Our starting design is a 93-residue helical minibinder that lies against an SRPBCC family protein. Every structure here is computationally predicted, and every outcome is calculated from the binding interface rather than measured.

The starting design reads: GVSKEELEKRREALASIVAILMLMNKGKVKEIMKENGVSDAKKVLKFFIEYLKKEKGIDIDRLAKEVGFESKDEFIDEHIDKFEKIVKYIKNN

The target reads: MAAASAFIDIPVSADQVWQLIGGFNSLPDWLPLVATSESGEGGRLRHLQTVDGTVIVERLQTFDNAGKTYSYSIVEAPFPVTDYLATLRVEALGDGARVTWSGQFTPAGVSTEAAEELFAGVYQGGLAALSGNFAG

Predicted starting complex, target first:
């Protein structure tokens, strides 16, 4: 019902970006807030723990290595939404890349506008952190 | 009709999302501390919440009221231990 999306342009190739972010369990490599990511279900679950101790469990839904995109759902997280499905996508843009992080979800106890604002902020913040890995 | 248990869950969810936003924006949080000469978690949070509203369109005061707090101040006070840990982490990293 609700949706949010953000993108960022990075001055390195899509292949280079995907090498960093395309592994489902690679979040600690590029998102400093994620302290650990432990694999479950043969790589289809990621058991995340943030630096402040928050537990987030997510399940891979689709993975397309050639297309440089994957989608995932939430199994367990302390977020004000249900029916969460998000997509991370890397596209070539000249000599650089565009990374899009988007999601759709049902607000739980907050308005649609509030849920969309929160997750747009989360995606924007995560993409800014990603960009910092390449900005030099 | 919302149970006490469900309301507390929603309140914790808001705190978790704000914590994530701070950690994802740690450069801005550091800038806030430097430019305003503050390192107290409550003051840092108040500046960061204003930044979210002004620059990102995210109204934490409204969200706090939607999940049953009287204000952003009550929200911050209820979760101050969490925010103190996050500010300390950001300051040291």
């Amino acid at each position: 019902m609700a949706a949010a999306s953000a993108f960022i342009d990075i001055p390195v190739s899509a292949d280079q970006v995907w090498q960093l972010i395309g592994g489902f369990n690679s979040l600690p490599d590029w998102l400093p807030l994620v302290a650990t990511s432990e694999s479950g279900e043969g790589g289809r679950l990621r058991h995340l723990q943030t630096v402040d101790g928050t537990v987030i469990v997510e399940r891979l839904q689709t993975f397309d290595n050639a297309g440089k995109t994957y989608s995932y759902s939430i199994v367990e997280a302390p977020f004000p939404v249900t029916d969460y499905l998000a997509t991370l996508r890397v596209e070539a843009l000249g000599d650089g890349a565009r990374v899009t992080w988007s999601g759709q979800f049902t607000p739980a106890g907050v308005s649609t506008e509030a849920a969309e604002e929160l997750f747009a902020g989360v995606y924007q913040g995560g993409l800014a952190a990603l960009s910092g890995n390449f900005a030099g | 009709g919302v149970s006490k248990e469900e309301l507390e869950k929603r309140r914790e969810a808001l705190a978790s999302i704000v914590a994530i936003l701070m950690l994802m924006n740690k450069g801005k949080v550091k800038e806030i501390m430097k430019e305003n000469g503050v390192s107290d978690a409550k003051k840092v949070l108040k500046f960061f919440i204003e930044y979210l509203k002004k620059e990102k369109g995210i109204d934490i005061d409204r969200l706090a009221k939607e999940v049953g707090f009287e204000s952003k101040d009550e929200f911050i006070d209820e979760h101050i231990d969490k925010f103190e840990k996050i500010v300390k982490y950001i300051k040291n990293n």

The binder's first helix lays Ile17, Ile20, Leu21 and Met24 across a hydrophobic patch that includes target Leu33, Phe79, Leu118 and Val122. Its fourth helix meets the target between Val110 and Leu118, and its fifth reaches the target loop bearing Val51 and Asp52.

Would mutating the binder's glycine 1 to methionine weaken binding? No, it is predicted to bind about as well. Neither residue makes lasting contact with the target from this end of the chain, and the start remains our working design.

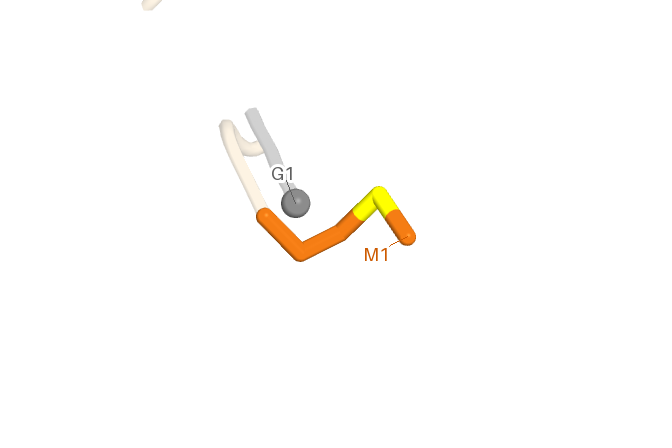
Glycine 1 to methionine, with old in gray and new in orange; target residues, blue in close-ups, are too distant to appear here. The close-ups each come from a single predicted structure, whose polar contacts are dashed; the discussion ignores those that don't recur across predictions.

Should we expect isoleucine 58 to histidine to bind worse than the working design? Yes, the prediction is worse. In this binder loop, isoleucine rests against target Glu117. Histidine keeps that contact, hydrogen-bonds to the Glu117 backbone and reaches target Gly121. Those gains may not repay the cost of taking a polar ring out of water.

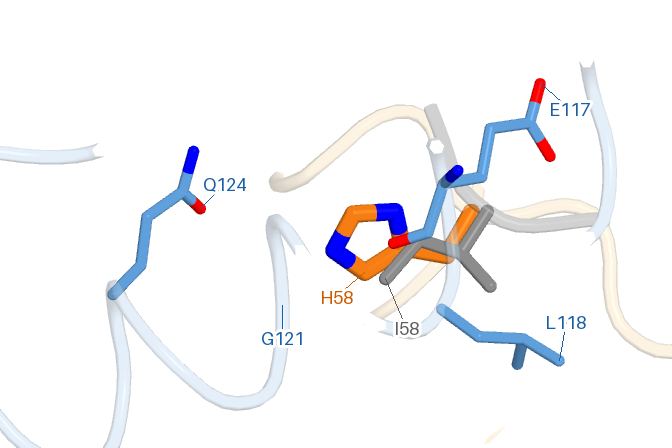
Isoleucine 58 to histidine, with target Glu117, Leu118, Gly121 and Gln124.

Suppose we change glutamate 66 to alanine. Is that an upgrade? No, it is a large predicted downgrade. From the fourth helix, glutamate hydrogen-bonds to both the side chain and backbone of target Ser111. A methyl group can do neither, though the variant cannot be placed reliably enough to read its contacts.

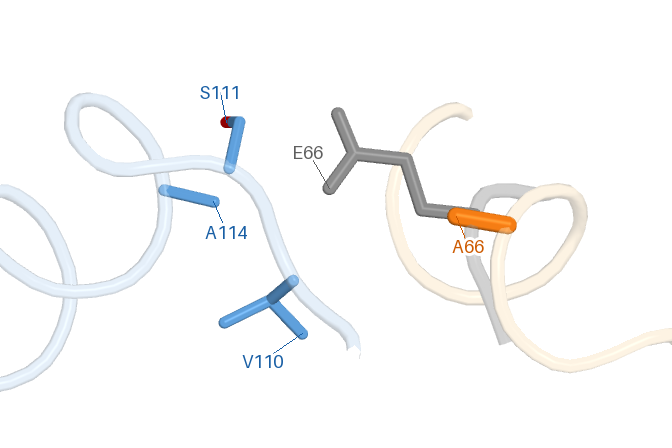
Glutamate 66 to alanine, with target Val110, Ser111 and Ala114.

Someone claims that arginine 62 to phenylalanine makes a better binder. Do you agree? The prediction disagrees: it binds worse. This fourth-helix arginine forms salt bridges with target Glu113 and Glu117, while the uncharged ring finds no steady partner. Several first-helix contacts also shift, but the lost charge pairing is the likely cause.

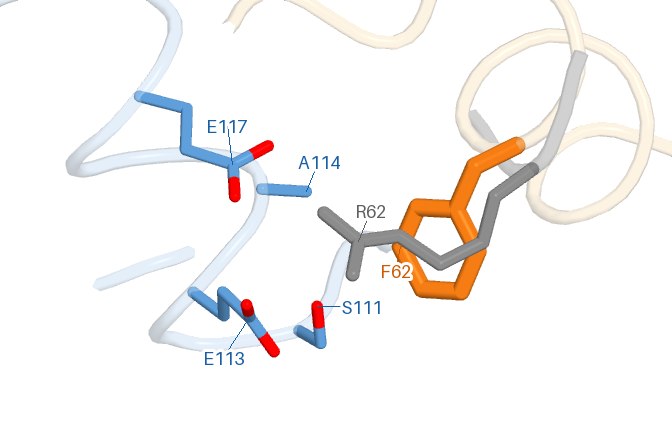
Arginine 62 to phenylalanine, with target Ser111, Glu113, Ala114 and Glu117.

Would aspartate 61 to glutamate, next door, bind less well? No, computed binding is about the same. The charge is preserved, and neither side chain holds on to the target. Binder Arg62 gains some packing against target Glu113, to little apparent effect.

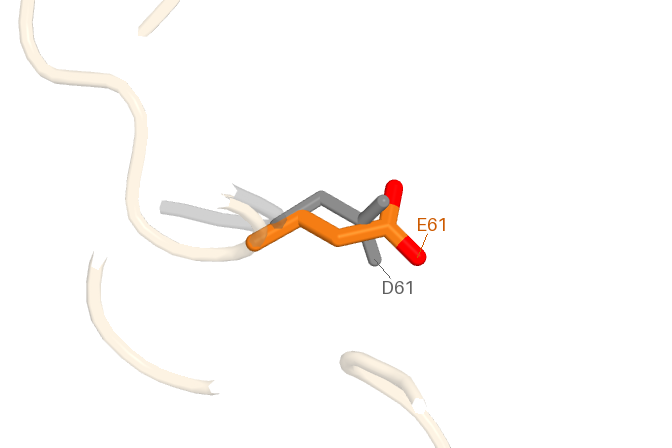
Aspartate 61 to glutamate, with no target residue near enough to draw.

Should a design with glutamate 66 to tyrosine bind worse? Yes, far worse by prediction, and its position on the target is uncertain. With both a small and a large replacement faring badly, the glutamate's hydrogen bonds to target Ser111 look like an anchor.

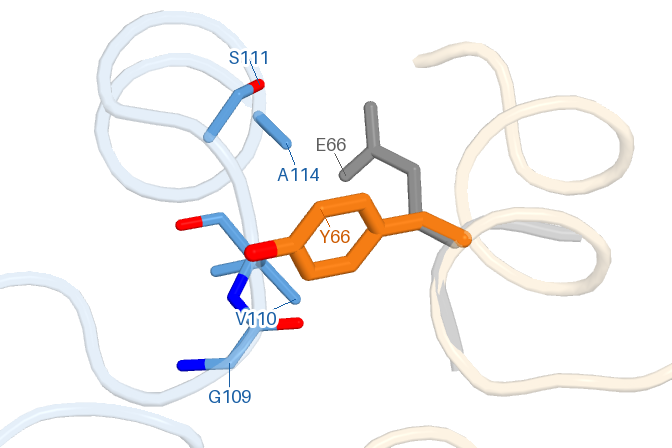
Glutamate 66 to tyrosine, laid onto the earlier design's pose, with target Gly109, Val110, Ser111 and Ala114.

What if we switch methionine 24 to leucine: is that an upgrade? Yes, a large predicted one, and this becomes the working design. Leucine keeps this first-helix position against target Leu33, Val122 and Gly125 but gives up Gly126, while binder Ala13 gains target Pro78. A less flexible hydrophobic side chain may settle into the patch at lower cost, although the contacts alone do not explain so large a gain.

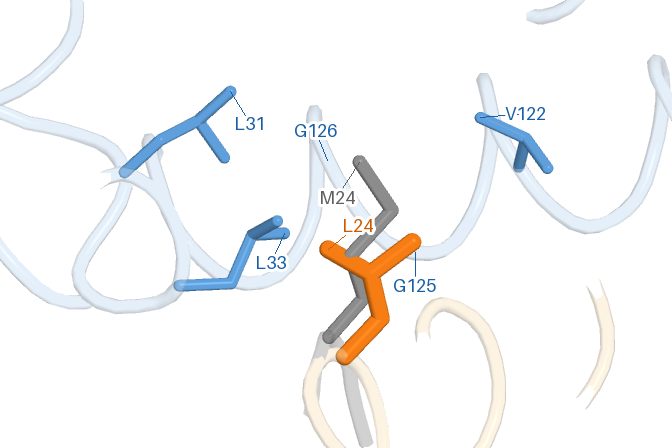
Methionine 24 to leucine, with target Leu31, Leu33, Val122, Gly125 and Gly126.

Would you agree that isoleucine 58 to serine improves on this? The prediction says no; it binds worse. In the working design, isoleucine lies against target Glu117 and Leu118, and serine trades that packing for a hydrogen bond to the Glu117 backbone. As with histidine, a new hydrogen bond seems a poor exchange for a nonpolar side chain.

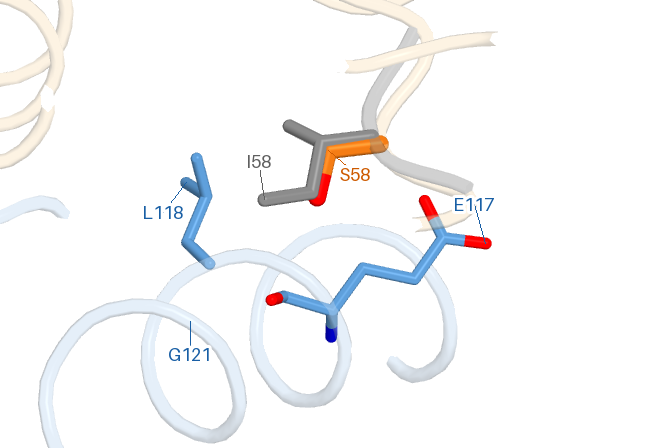
Isoleucine 58 to serine, with target Glu117, Leu118 and Gly121.

Would leucine 21 to valine bind less well? Yes, it is predicted to bind far less well. Leucine reaches from the first helix to target Gly121 and Val122, whereas valine only grazes Val122. Glycine has no side chain, so the binder probably must supply the length to cover that spot.

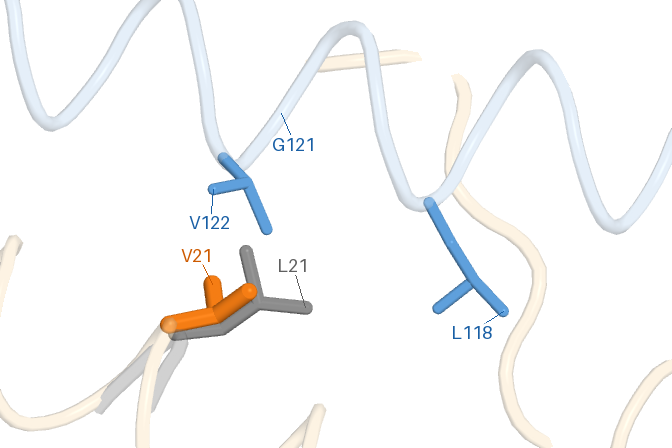
Leucine 21 to valine, with target Leu118, Gly121 and Val122.

In deciding what to keep, should we expect isoleucine 86 to glycine to bind worse? No, it is predicted to bind better, and we carry it forward. Isoleucine in the fifth helix presses on target Asp52, which glycine scarcely meets. Binder Lys82 now hydrogen-bonds to target Thr54, and binder Lys85 reaches Asp52. Removing hydrophobic bulk beside a charge may let these polar neighbors approach.

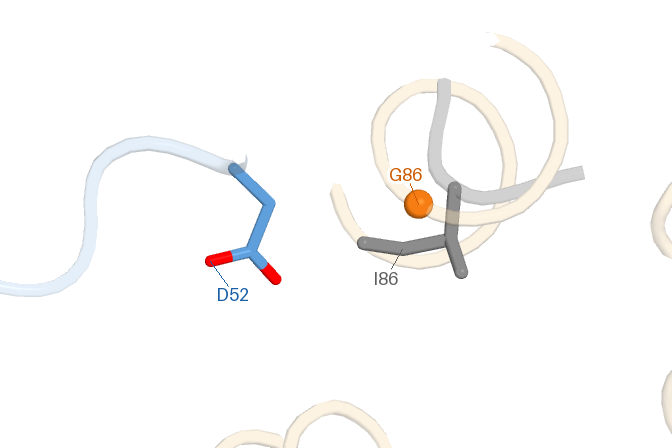
Isoleucine 86 to glycine, with target Asp52.

Suppose we mutate isoleucine 17 to methionine. Does binding improve? No, the prediction is more of a wash. Both side chains reach from the first helix to target Pro80, Leu118 and Phe119. Methionine exchanges target Val122 for Phe79, apparently an even hydrophobic trade, and isoleucine stays.

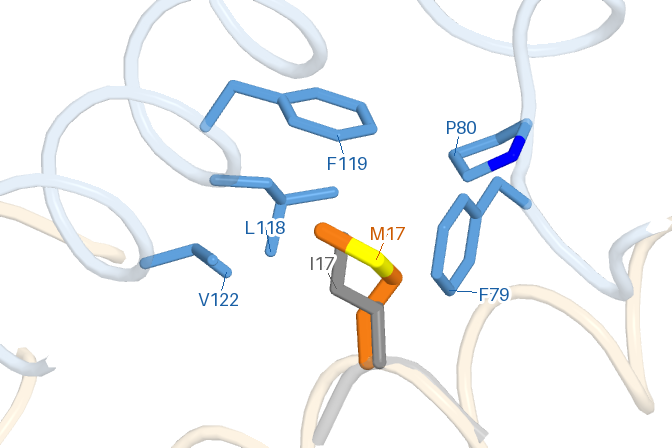
Isoleucine 17 to methionine, with target Phe79, Pro80, Leu118, Phe119 and Val122.

Is it fair to claim that valine 67 to glycine binds better? No, computed binding is worse. This fourth-helix valine only brushes target Gly109 and Val110, and glycine loses even that. Such light contact explains little; glycine may also loosen the helix beside binder Glu66.

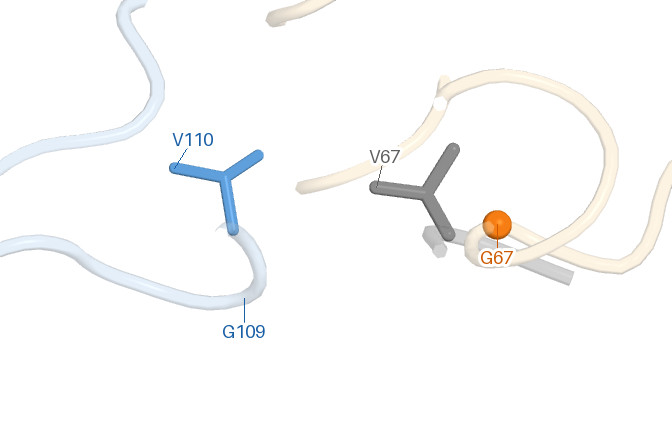
Valine 67 to glycine, with target Gly109 and Val110.

Would leucine 63 to isoleucine weaken binding? No, it is predicted to bind better, and the mutation joins the working design. This fourth-helix position keeps target Ala114 and Leu118 but loses Val110. Elsewhere, binder Leu14 gains target Leu118, binder Ile17 gains target Phe79, and the backbone of binder Asp59 hydrogen-bonds to target Glu117, though binder Lys85 leaves target Asp52. The benefit may lie in how the surrounding residues settle.

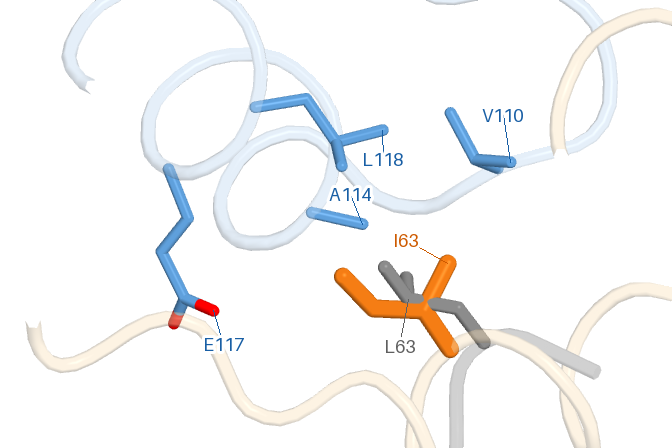
Leucine 63 to isoleucine, with target Val110, Ala114, Glu117 and Leu118.

Should glycine 57 to arginine bind worse than the working design? No, it is expected to bind about the same, so glycine stays. Either residue in this binder loop merely skims target Glu117. The opposite charges form no salt bridge.

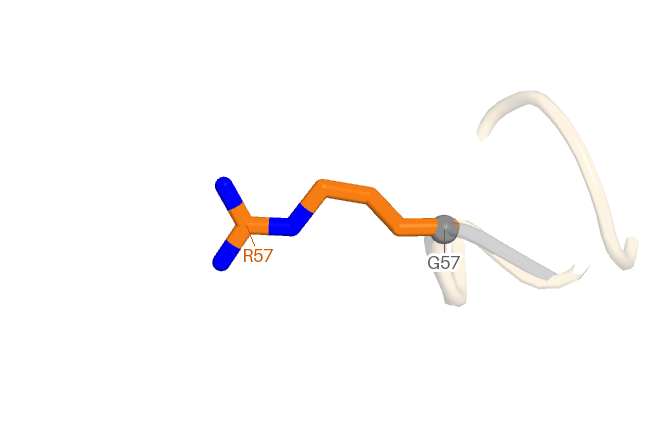
Glycine 57 to arginine, with no target residue near enough to draw.

Imagine changing leucine 21 to tryptophan. Would that be an upgrade? No, it is a large predicted downgrade. Tryptophan keeps target Gly121 and hydrogen-bonds to the backbone of target Leu118, but loses Val122. Binder Asp59 also loses its bond to target Glu117, and binder Arg62 its salt bridge to target Glu113. Where valine seems too short, tryptophan seems bulky enough to disturb the wider interface.

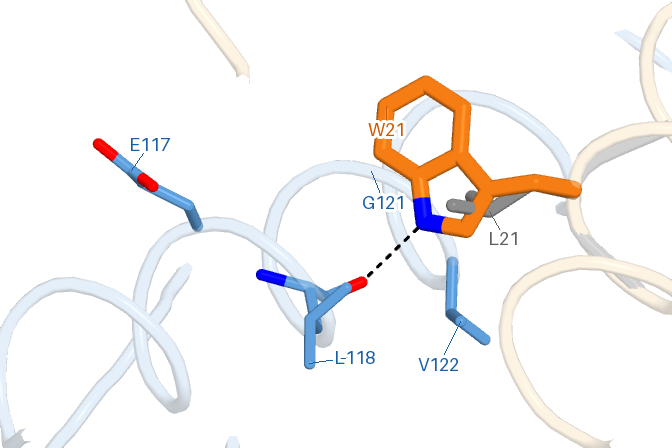
Leucine 21 to tryptophan, with target Glu117, Leu118, Gly121 and Val122.

Someone says isoleucine 63 to methionine binds better. Agree or disagree? Disagree; the predictions are about equal, and we keep isoleucine. Methionine retains target Ala114 and Leu118 and adds Glu117, while binder Lys82 loses its salt bridge to target Asp52. The gain and loss may cancel.

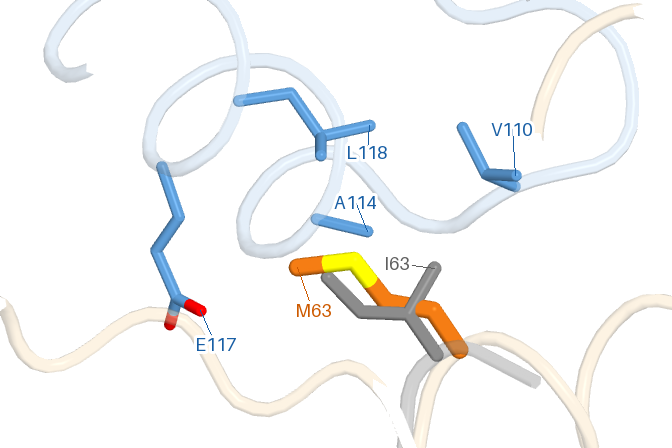
Isoleucine 63 to methionine, with target Val110, Ala114, Glu117 and Leu118.

Would alanine 13 to arginine bind less well? No, about as well by prediction, and alanine stays. From the first helix, both touch target Phe79 and Pro80. Arginine adds Pro78, but binder Ile17 loses target Pro80 and binder Leu23 loses target Leu33, perhaps offsetting the extra reach.

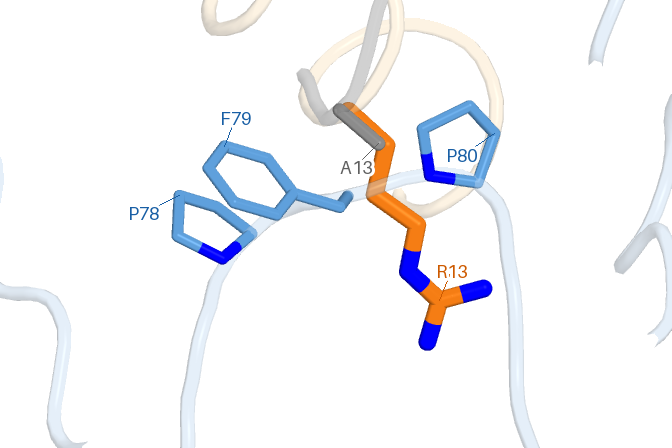
Alanine 13 to arginine, with target Pro78, Phe79 and Pro80.

The best design overall carries methionine 24 to leucine, isoleucine 86 to glycine and leucine 63 to isoleucine. It is predicted to bind far better than the start, with a confidently modelled interface.

Its sequence reads: GVSKEELEKRREALASIVAILMLLNKGKVKEIMKENGVSDAKKVLKFFIEYLKKEKGIDIDRIAKEVGFESKDEFIDEHIDKFEKGVKYIKNN

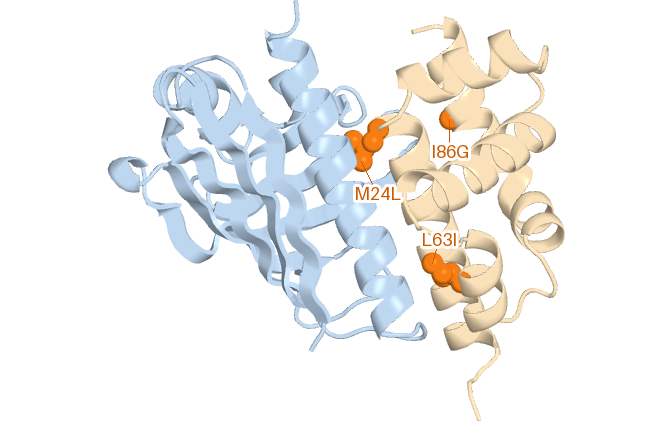
The whole final complex, with the target in pale blue, the binder in pale orange and the side chains that differ from the start as orange spheres.

So what does this target want from a binder? The predictions favor a hydrophobic first-helix face, with binder positions 17, 20, 21 and 24 covering target Leu33, Phe79 and the helix around Val122. Leucine is preferred at 21 and 24, while 17 accepts isoleucine or methionine. Nearby, they favor nonpolar isoleucine at binder position 58, and isoleucine or methionine at 63.

Around that core, they favor binder Glu66 hydrogen-bonding to target Ser111, binder Arg62 pairing with target Glu113 and Glu117, and glycine over isoleucine at binder position 86, beside target Asp52. They argue against giving up those polar anchors, making binder position 21 shorter or much bulkier, putting histidine or serine at 58, or placing glycine at 67.